The site on this PAS fold-containing protein from Halomonas posed a mixed chemical problem: a binder had to cover an exposed tyrosine and several aliphatic side chains while accommodating the acidic groups around them. A nanobody (VHH) was edited against this surface, each mutant being compared with the parent sequence, meaning the best design up to that point. All structures and outcomes were computed predictions, and none was measured in a laboratory.

Target: MTTNPSELTACGSWWEHAPTGQLLVDAQGVVYACNAQLAEWIGRPSSALIGQLASGLFDPASRVVYLGLFAFRMATMGRVDEVHLVLRSVHHDDIPVLSCAARLTVDDERLTQISLLPIYRNNRLESELMYARQAAGKADDERSQALEALEQTKQQLRNIKDVHD

Starting nanobody: QVQLVESGGGLVRPGGSLRLSCAASGSISNIAFMGWYRQAPGKQRELVARIFSAGTINYADSVKGRFTISRDNAKNAVYLQMNSLKPEDTAVYYCNALNVYKQPSFYWGQGTQVTVSS

Modelled complex:
């Protein structure tokens, strides 16, 4: 790995093919760079994203969060640790992501590097929990019905004993 | 690597015009933007104008309507037409480029002096 002393970003192949979405923006939120993974998720080539406002990558609700909360934390703390955003995709359903960011200074320009991680797993876990709760409810119903049937059988047996005695 | 060669600076009277040129060579297939910054004595370097590969253009508020950036893709060159020059435009003007091949890297020219004076 060879690093130019004037470069503070990740190594090229490592960054370009990282499994997370990677985005570099300037102080006005203009996209300077976008890695292959993020371009793939959005369904547009990185060349089409460069020069555009990063807020336009997100759904309308997330644009408000990005321009408000995200921007505020970057201005006051120089980093963002956990902000939920939703990416728009040309070819697929929108993609909920967890975002984090840090200040990066290159040749006296203050940039923001943003990392994006899809959170499809959380949605799947919530679905699995809902299914498990429904199955547990059905098992309780079946148990209750079995107990009622057992009580009826016990009563029938008591009735039979009483008649022969 | 990217090499930037600038030209076109000089001395001009207020209200005059100059045209700056910057040609890029080397590993130029992944240049995200080219543009111009300037630095006056005792001041921080500031963006003047830039043009992105997709065609988006940004200007500093102080130069809007007076300066025009343009690009010649065949020559891999950008130009800054500076009209209605004011003494406040006096600075060293630097061509710059952002290359995004493998990793984002800024490249700078040597600078060319622009002086607006009577």
């Amino acid at each position: 790995m060879t690093t130019n002393p004037s470069e503070l970003t990740a190594c090229g192949s490592w960054w370009e093919h990282a499994p997370t979405g990677q985005l570099l923006v300037d102080a006005q939120g203009v996209v300077y760079a976008c890695n292959a993974q993020l371009a793939e998720w959005i369904g547009r080539p990185s060349s089409a994203l460069i020069g555009q406002l990063a807020s336009g990558l997100f759904d309308p609700a997330s644009r408000v969060v990005y321009l408000g909360l995200f921007a505020f934390r970057m201005a006051t703390m120089g980093r963002v640790d956990e902000v939920h955003l939703v990416l728009r995709s040309v070819h697929h359903d929108d993609i909920p992501v967890l975002s984090c960011a840090a200040r990066l200074t290159v040749d006296d320009e203050r940039l923001t590097q943003i990392s994006l991680l899809p959170i499809y797993r959380n949605n799947r876990l919530e679905s699995e929990l809902m299914y498990a709760r429904q199955a547990a409810g059905k098992a309780d119903d079946e148990r209750s019905q079995a107990l009622e049937a057992l009580e009826q059988t016990k009563q029938q047996l008591r009735n039979i004993k009483d008649v022969h005695d | 690597q990217v090499q930037l060669v600038e030209s076109g600076g000089g001395l001009v009277r207020p209200g005059g015009s100059l045209r700056l040129s910057c040609a890029a060579s080397g590993s130029i297939s992944n240049i995200a933007f080219m543009g111009w910054y300037r630095q006056a004595p005792g001041k921080q370097r500031e963006l003047v104008a830039r043009i992105f590969s997709a065609g988006t253009i940004n200007y500093a508020d102080s130069v809007k309507g007076r300066f025009t950036i343009s690009r010649d893709n065949a020559k891999n060159a950008v130009y800054l037409q500076m009209n209605s020059l004011k003494p406040e435009d006096t600075a060293v003007y630097y061509c710059n480029a952002l290359n995004v091949y493998k990793q984002p890297s800024f490249y700078w020219g040597q600078g060319t002096q622009v002086t607006v004076s009577s």

Residues were numbered sequentially along each chain, without an antibody numbering scheme. In the starting model, binder residues F33, R50, F52, L98 and F106 surrounded target Y32, while framework residues Y37, R45 and W108 formed hydrogen bonds with target D107 or E109.

## Mutant 1: N30G

N30G reduced predicted binding. N30, in CDR1, had made no persistent target contact, yet the mutant could not be placed reliably. The contacts did not explain this, although glycine may have loosened the loop.

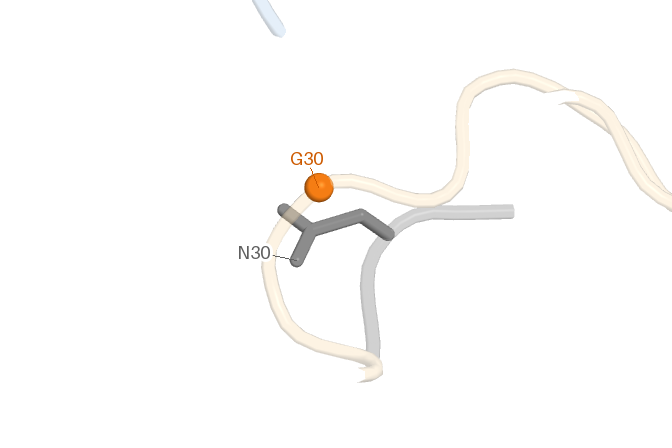
N30G is shown with the old side chain gray and the new orange; target residues, blue in close-ups, are too distant to appear. In every panel, a dashed line is a polar contact in that particular model; the discussion ignores those that don't recur across predictions.

## Mutant 2: R50Q, A54L, F106L

R50Q, A54L and F106L were together disfavored by the calculation, and the binding geometry became uncertain. R50 had formed a salt bridge with target D26, which neutral glutamine could not reproduce, and F106 had covered target Y32, V106 and L111. Either change, or added bulk at position 54, could have been responsible.

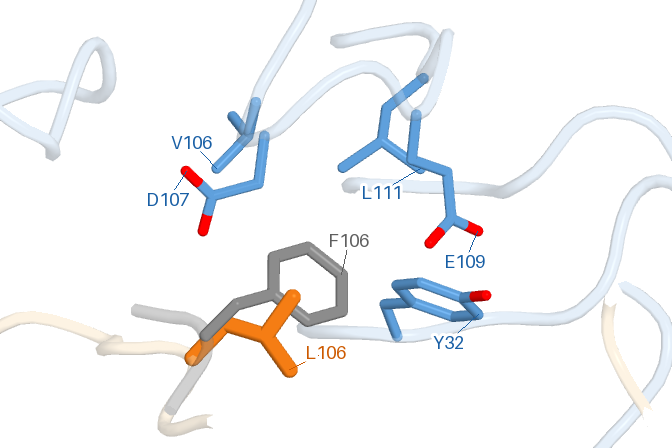
F106L is overlaid on the parent pose beside target Y32, V106, D107, E109 and L111.

## Mutant 3: F33L

With F33L, predicted binding was weaker. The CDR1 phenylalanine had rested against target Y32, and leucine gave no dependable complex. A flat aromatic ring probably suited the tyrosine better than a branched aliphatic group.

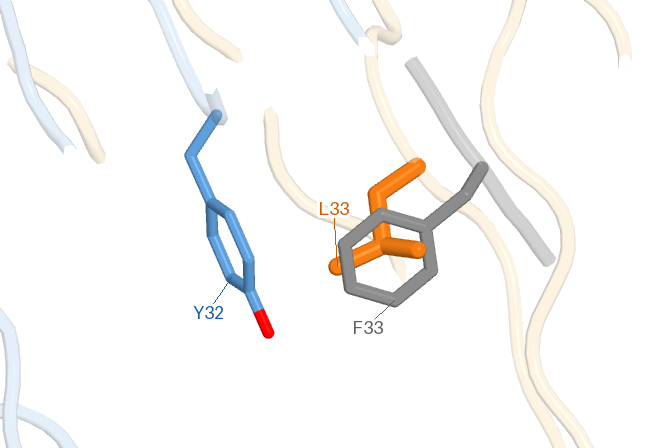
F33L is shown next to target Y32.

## Mutant 4: F52I, V100I, Y107V

Combining F52I, V100I and Y107V reduced predicted binding and left the interface unresolved. F52 had spanned target V30, Y32, I50 and G51, whereas V100 had met only A33 and Y107 had no stable partner. Losing the broad ring at 52 was a plausible cause, though it was not isolated.

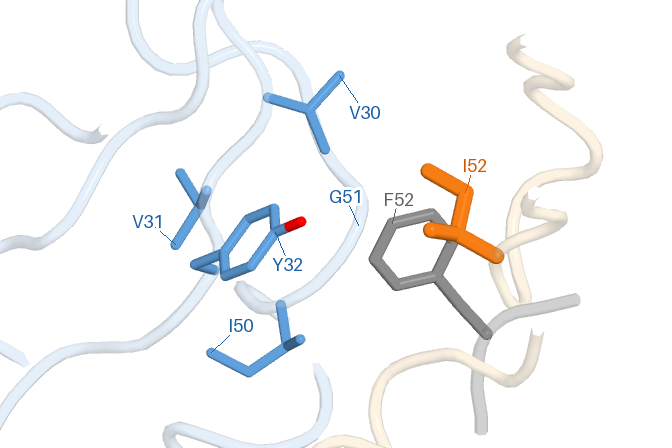
F52I appears with target V30, V31, Y32, I50 and G51.

## Mutant 5: A54R, K102L, F106L

The calculation disfavored A54R with K102L and F106L, yielding no reliable placement. The edits put a long cation near target S47 and I50, removed a lysine lying against target G12, and took an aromatic ring away from target Y32. Their effects could not be separated.

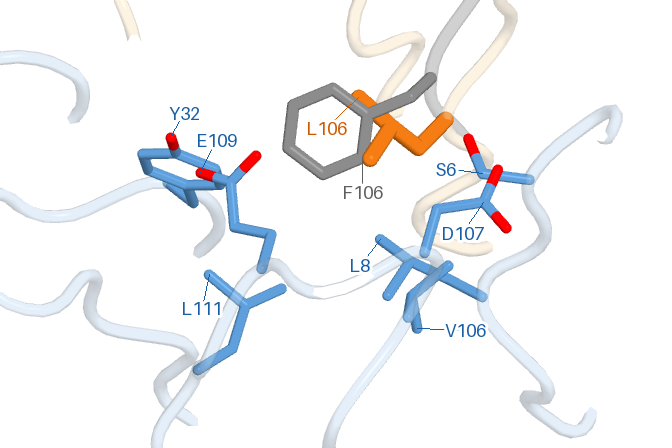
F106L appears with target S6, L8, Y32, V106, D107, E109 and L111.

## Mutant 6: F106E

F106E alone weakened predicted binding, and the nanobody's position became uncertain. A carboxylate was presumably a poor substitute for the ring covering target Y32, V106 and L111, particularly with acidic D107 and E109 nearby on the target.

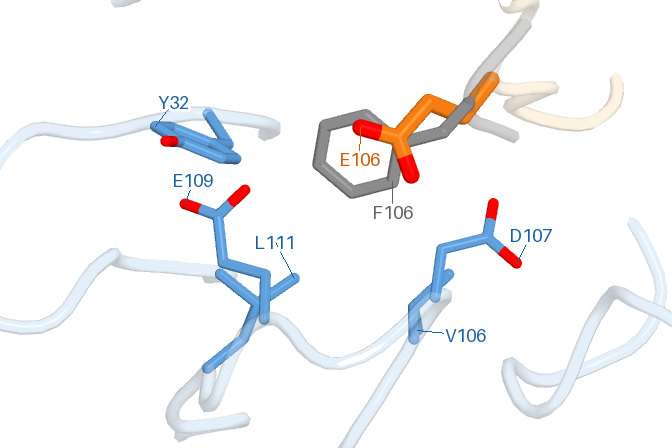
F106E is overlaid on the parent pose beside target Y32, V106, D107, E109 and L111.

## Mutant 7: A54G

A54G improved predicted binding and entered the parent sequence. Alanine had grazed target S47 and I50, and glycine grazed only S47. The nanobody shifted, so that its T56 met target G51 and hydrogen-bonded to Q52, while its R45 lost a hydrogen bond to the target D107 backbone. Removing the methyl group may have let CDR2 settle differently.

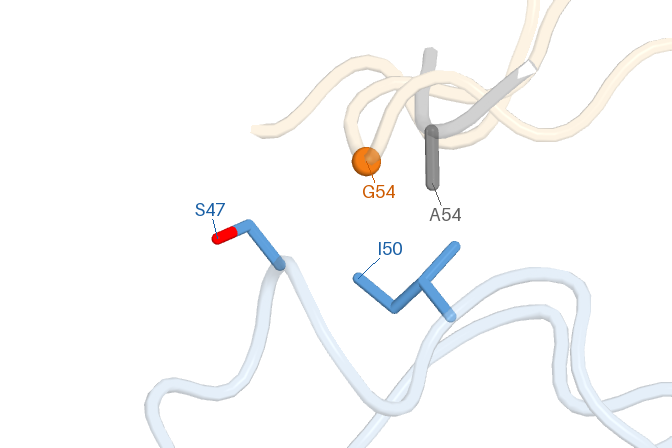
A54G is shown near target S47 and I50.

## Mutant 8: A32S, V100T, Y101A

With A32S, V100T and Y101A, predicted binding was stronger, and all three were carried forward. S32 hydrogen-bonded to the backbone of target Y32, where alanine had offered only glancing contact. T100 preserved the packing against target A33, and position 101 remained peripheral. The new hydrogen bond was the most evident explanation, but was not tested separately.

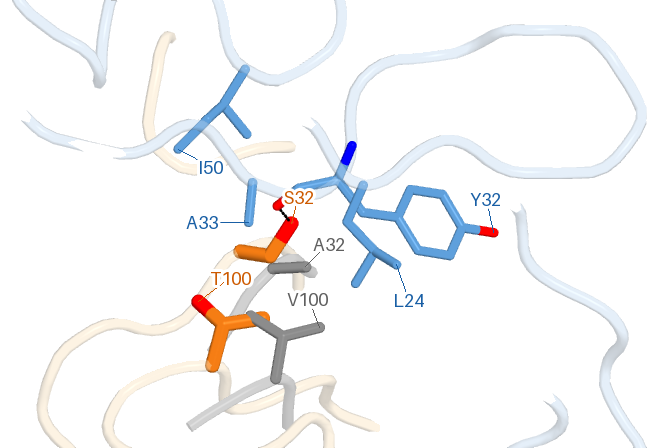
V100T and A32S appear with target L24, Y32, A33 and I50.

## Mutant 9: F33L, F52Y, Q103G

F33L, F52Y and Q103G greatly reduced predicted binding, leaving no well-defined complex. Both phenylalanines had contacted target Y32, while Q103 had only brushed target S6. F33L was a suspect because it had been disfavored alone, although the other edits may have contributed.

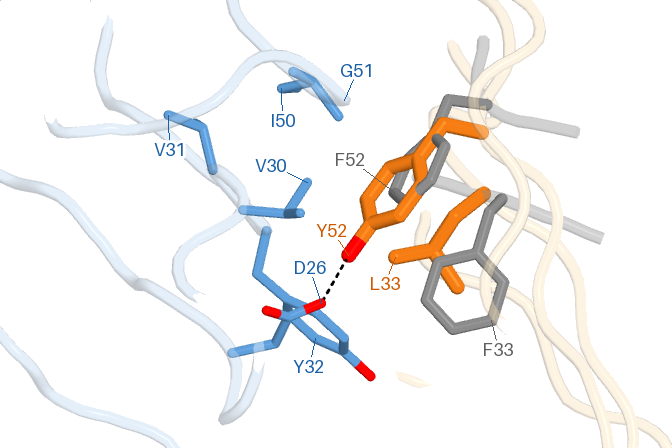
F52Y and F33L appear with target D26, V30, V31, Y32, I50 and G51.

## Mutant 10: R50S, F52P, Y107P

R50S, F52P and Y107P were strongly disfavored by the calculation, which found no convincing arrangement. Serine was probably too short to replace R50 at target D26 and Y32, and the ring at 52 was gone. The two prolines may also have distorted the backbone.

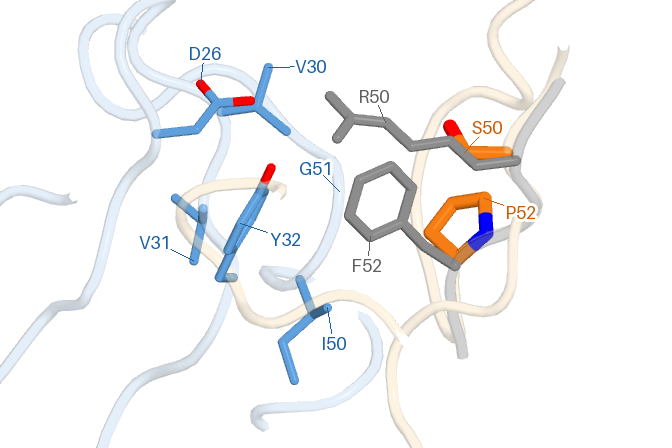
F52P and R50S are overlaid on the parent pose beside target D26, V30, V31, Y32, I50 and G51.

## Mutant 11: N58A

N58A made predicted binding much weaker, and the mutant could not be positioned with confidence. N58 had no lasting target contact, so the contacts offered no explanation. It may have supported the conformation of CDR2.

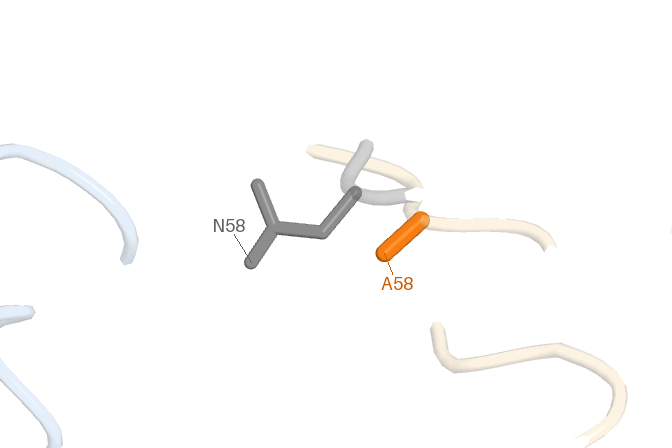
N58A is shown with no target residue close enough to draw.

## Mutant 12: R50V, P104R, S105V

After R50V, P104R and S105V, predicted binding was sharply reduced and the interface was ill-defined. Valine could not supply the polar bonds of R50 to target D26 and Y32, and arginine brought charge where P104 had met nonpolar target L24 and V106. Either could have mattered, while S105 had lacked a regular partner.

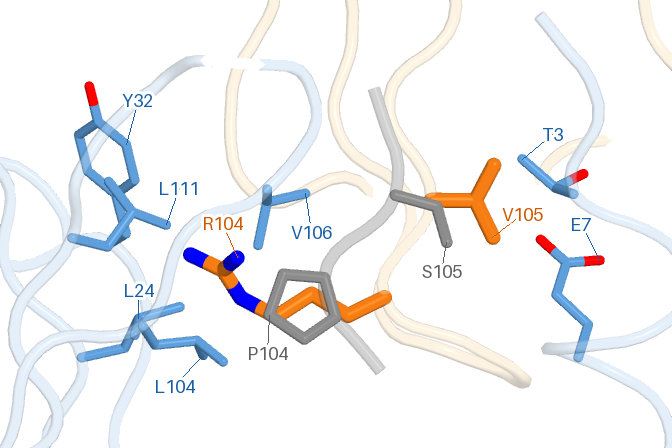
P104R and S105V are overlaid on the parent pose beside target T3, E7, L24, Y32, L104, V106 and L111.

## Mutant 13: S53V

S53V was favored by the calculation and retained. Serine had only skimmed target S47 and I50, whereas valine packed against both. Its branched, nonpolar side chain probably complemented the isoleucine better than a small hydroxyl did.

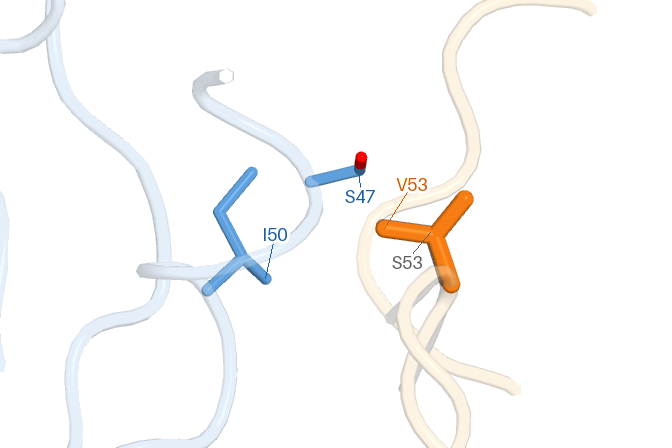
S53V is shown near target S47 and I50.

## Mutant 14: F52Y, Q103G

F52Y and Q103G improved predicted binding and joined the parent sequence. Y52 kept the contacts with target V30, I50 and G51 but not Y32, and G103 stayed marginal. As the pose shifted, binder S32, R50 and P104 gained packing against target I50, Y32 and W15, respectively. The R50 salt bridge to target D26 was lost, as was packing by T56 on target G51 and T100 on target A33.

The contrast with mutant 9 further implicated F33L, although the parent sequence had since acquired V53.

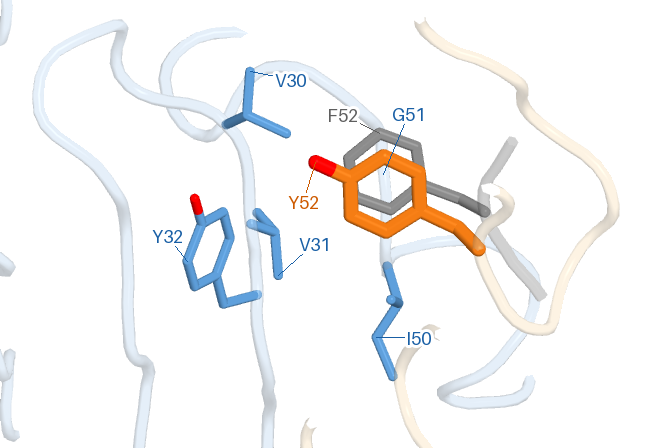
F52Y appears with target V30, V31, Y32, I50 and G51.

## Mutant 15: I28T, N99S, K102E

I28T, N99S and K102E gave stronger predicted binding and were kept. Positions 28 and 99 had no consistent target contact before or after, and position 102 still only brushed target G12. The contacts did not account for the gain.

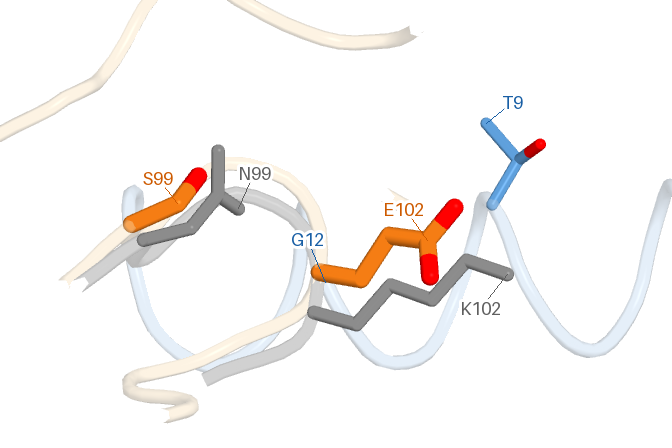
K102E and N99S appear with target T9 and G12.

## Mutant 16: R50K, Y52E, F106I

Together, R50K, Y52E and F106I greatly weakened predicted binding, and no trustworthy pose emerged. R50 and F106 had both engaged target Y32, and Y52 had covered target V30, I50 and G51. Removing two rings and bringing a carboxylate to a nonpolar patch was probably costly, even with the charge at 50 preserved.

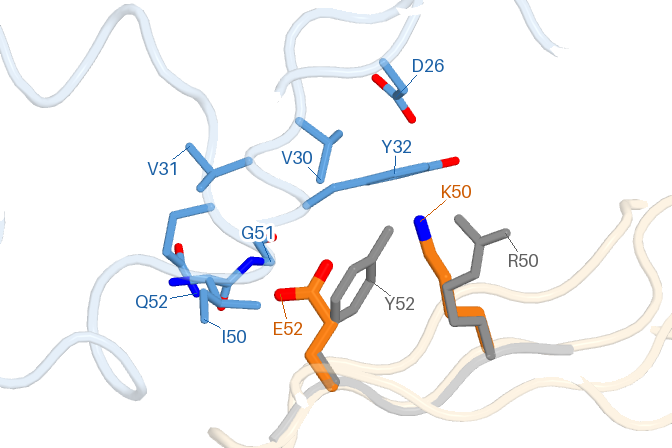
Y52E and R50K are overlaid on the parent pose beside target D26, V30, V31, Y32, I50, G51 and Q52.

## Mutant 17: F33Y, T100I

F33Y with T100I reduced predicted binding. Y33 still lay against target Y32, but position 100 moved from target W15 to A33 as the nanobody shifted. Binder P104 and F106 gained contacts with target V106 and E109, respectively. These apparently did not offset the loss of S32 packing on target I50, R50 packing on target Y32, and the R45 hydrogen bond to the target D107 backbone, which the parent sequence had regained.

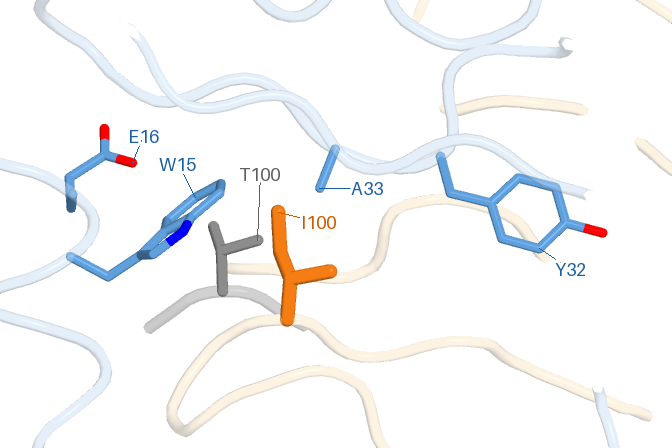
T100I appears with target W15, E16, Y32 and A33.

## Mutant 18: S32V

S32V was strongly disfavored by the calculation, with no reliable bound geometry. Serine had hydrogen-bonded to the target Y32 backbone and packed against target I50. Valine lacked the hydroxyl and may also have crowded this space.

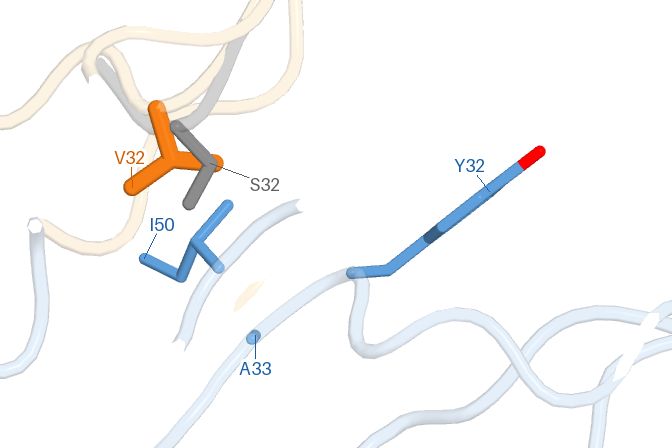
S32V is shown near target Y32, A33 and I50.

## The resulting design

Mutant 15 was the best design, with far stronger predicted binding than the start and a confidently modelled interface. It carried I28T, A32S, F52Y, S53V, A54G, N99S, V100T, Y101A, K102E and Q103G.

Final sequence: QVQLVESGGGLVRPGGSLRLSCAASGSTSNISFMGWYRQAPGKQRELVARIYVGGTINYADSVKGRFTISRDNAKNAVYLQMNSLKPEDTAVYYCNALSTAEGPSFYWGQGTQVTVSS

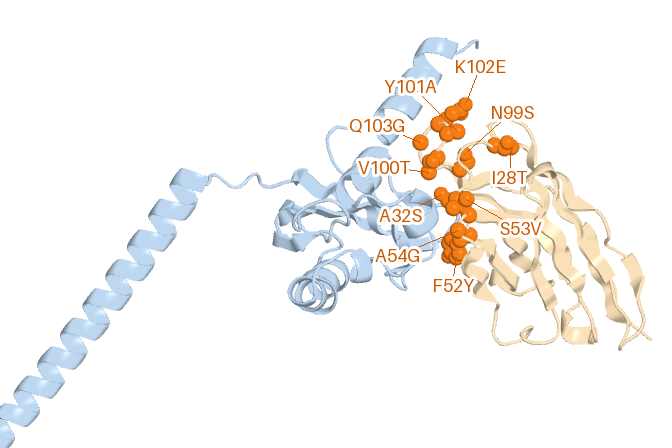
The final complex is shown with the target pale blue, the binder pale orange and side chains that differ from the start as orange spheres.

The predictions favored enclosing target Y32 with binder F33, R50, L98 and F106, with a small hydroxyl side chain at 32 bonding to its backbone. Around target I50, they favored an aromatic ring at binder position 52, a compact hydrophobe at 53 and glycine at 54. Binder T100 and P104 covered target W15, T56 bonded to target Q52, and R45 and W108 bonded to target D107.

Single edits argued against leucine at 33, valine at 32 and an acid at 106, and against N30G and N58A despite the absence of steady contacts there. Replacing R50 or removing the ring at 52 was also consistently disfavored in the predictions, though only in combination with other edits.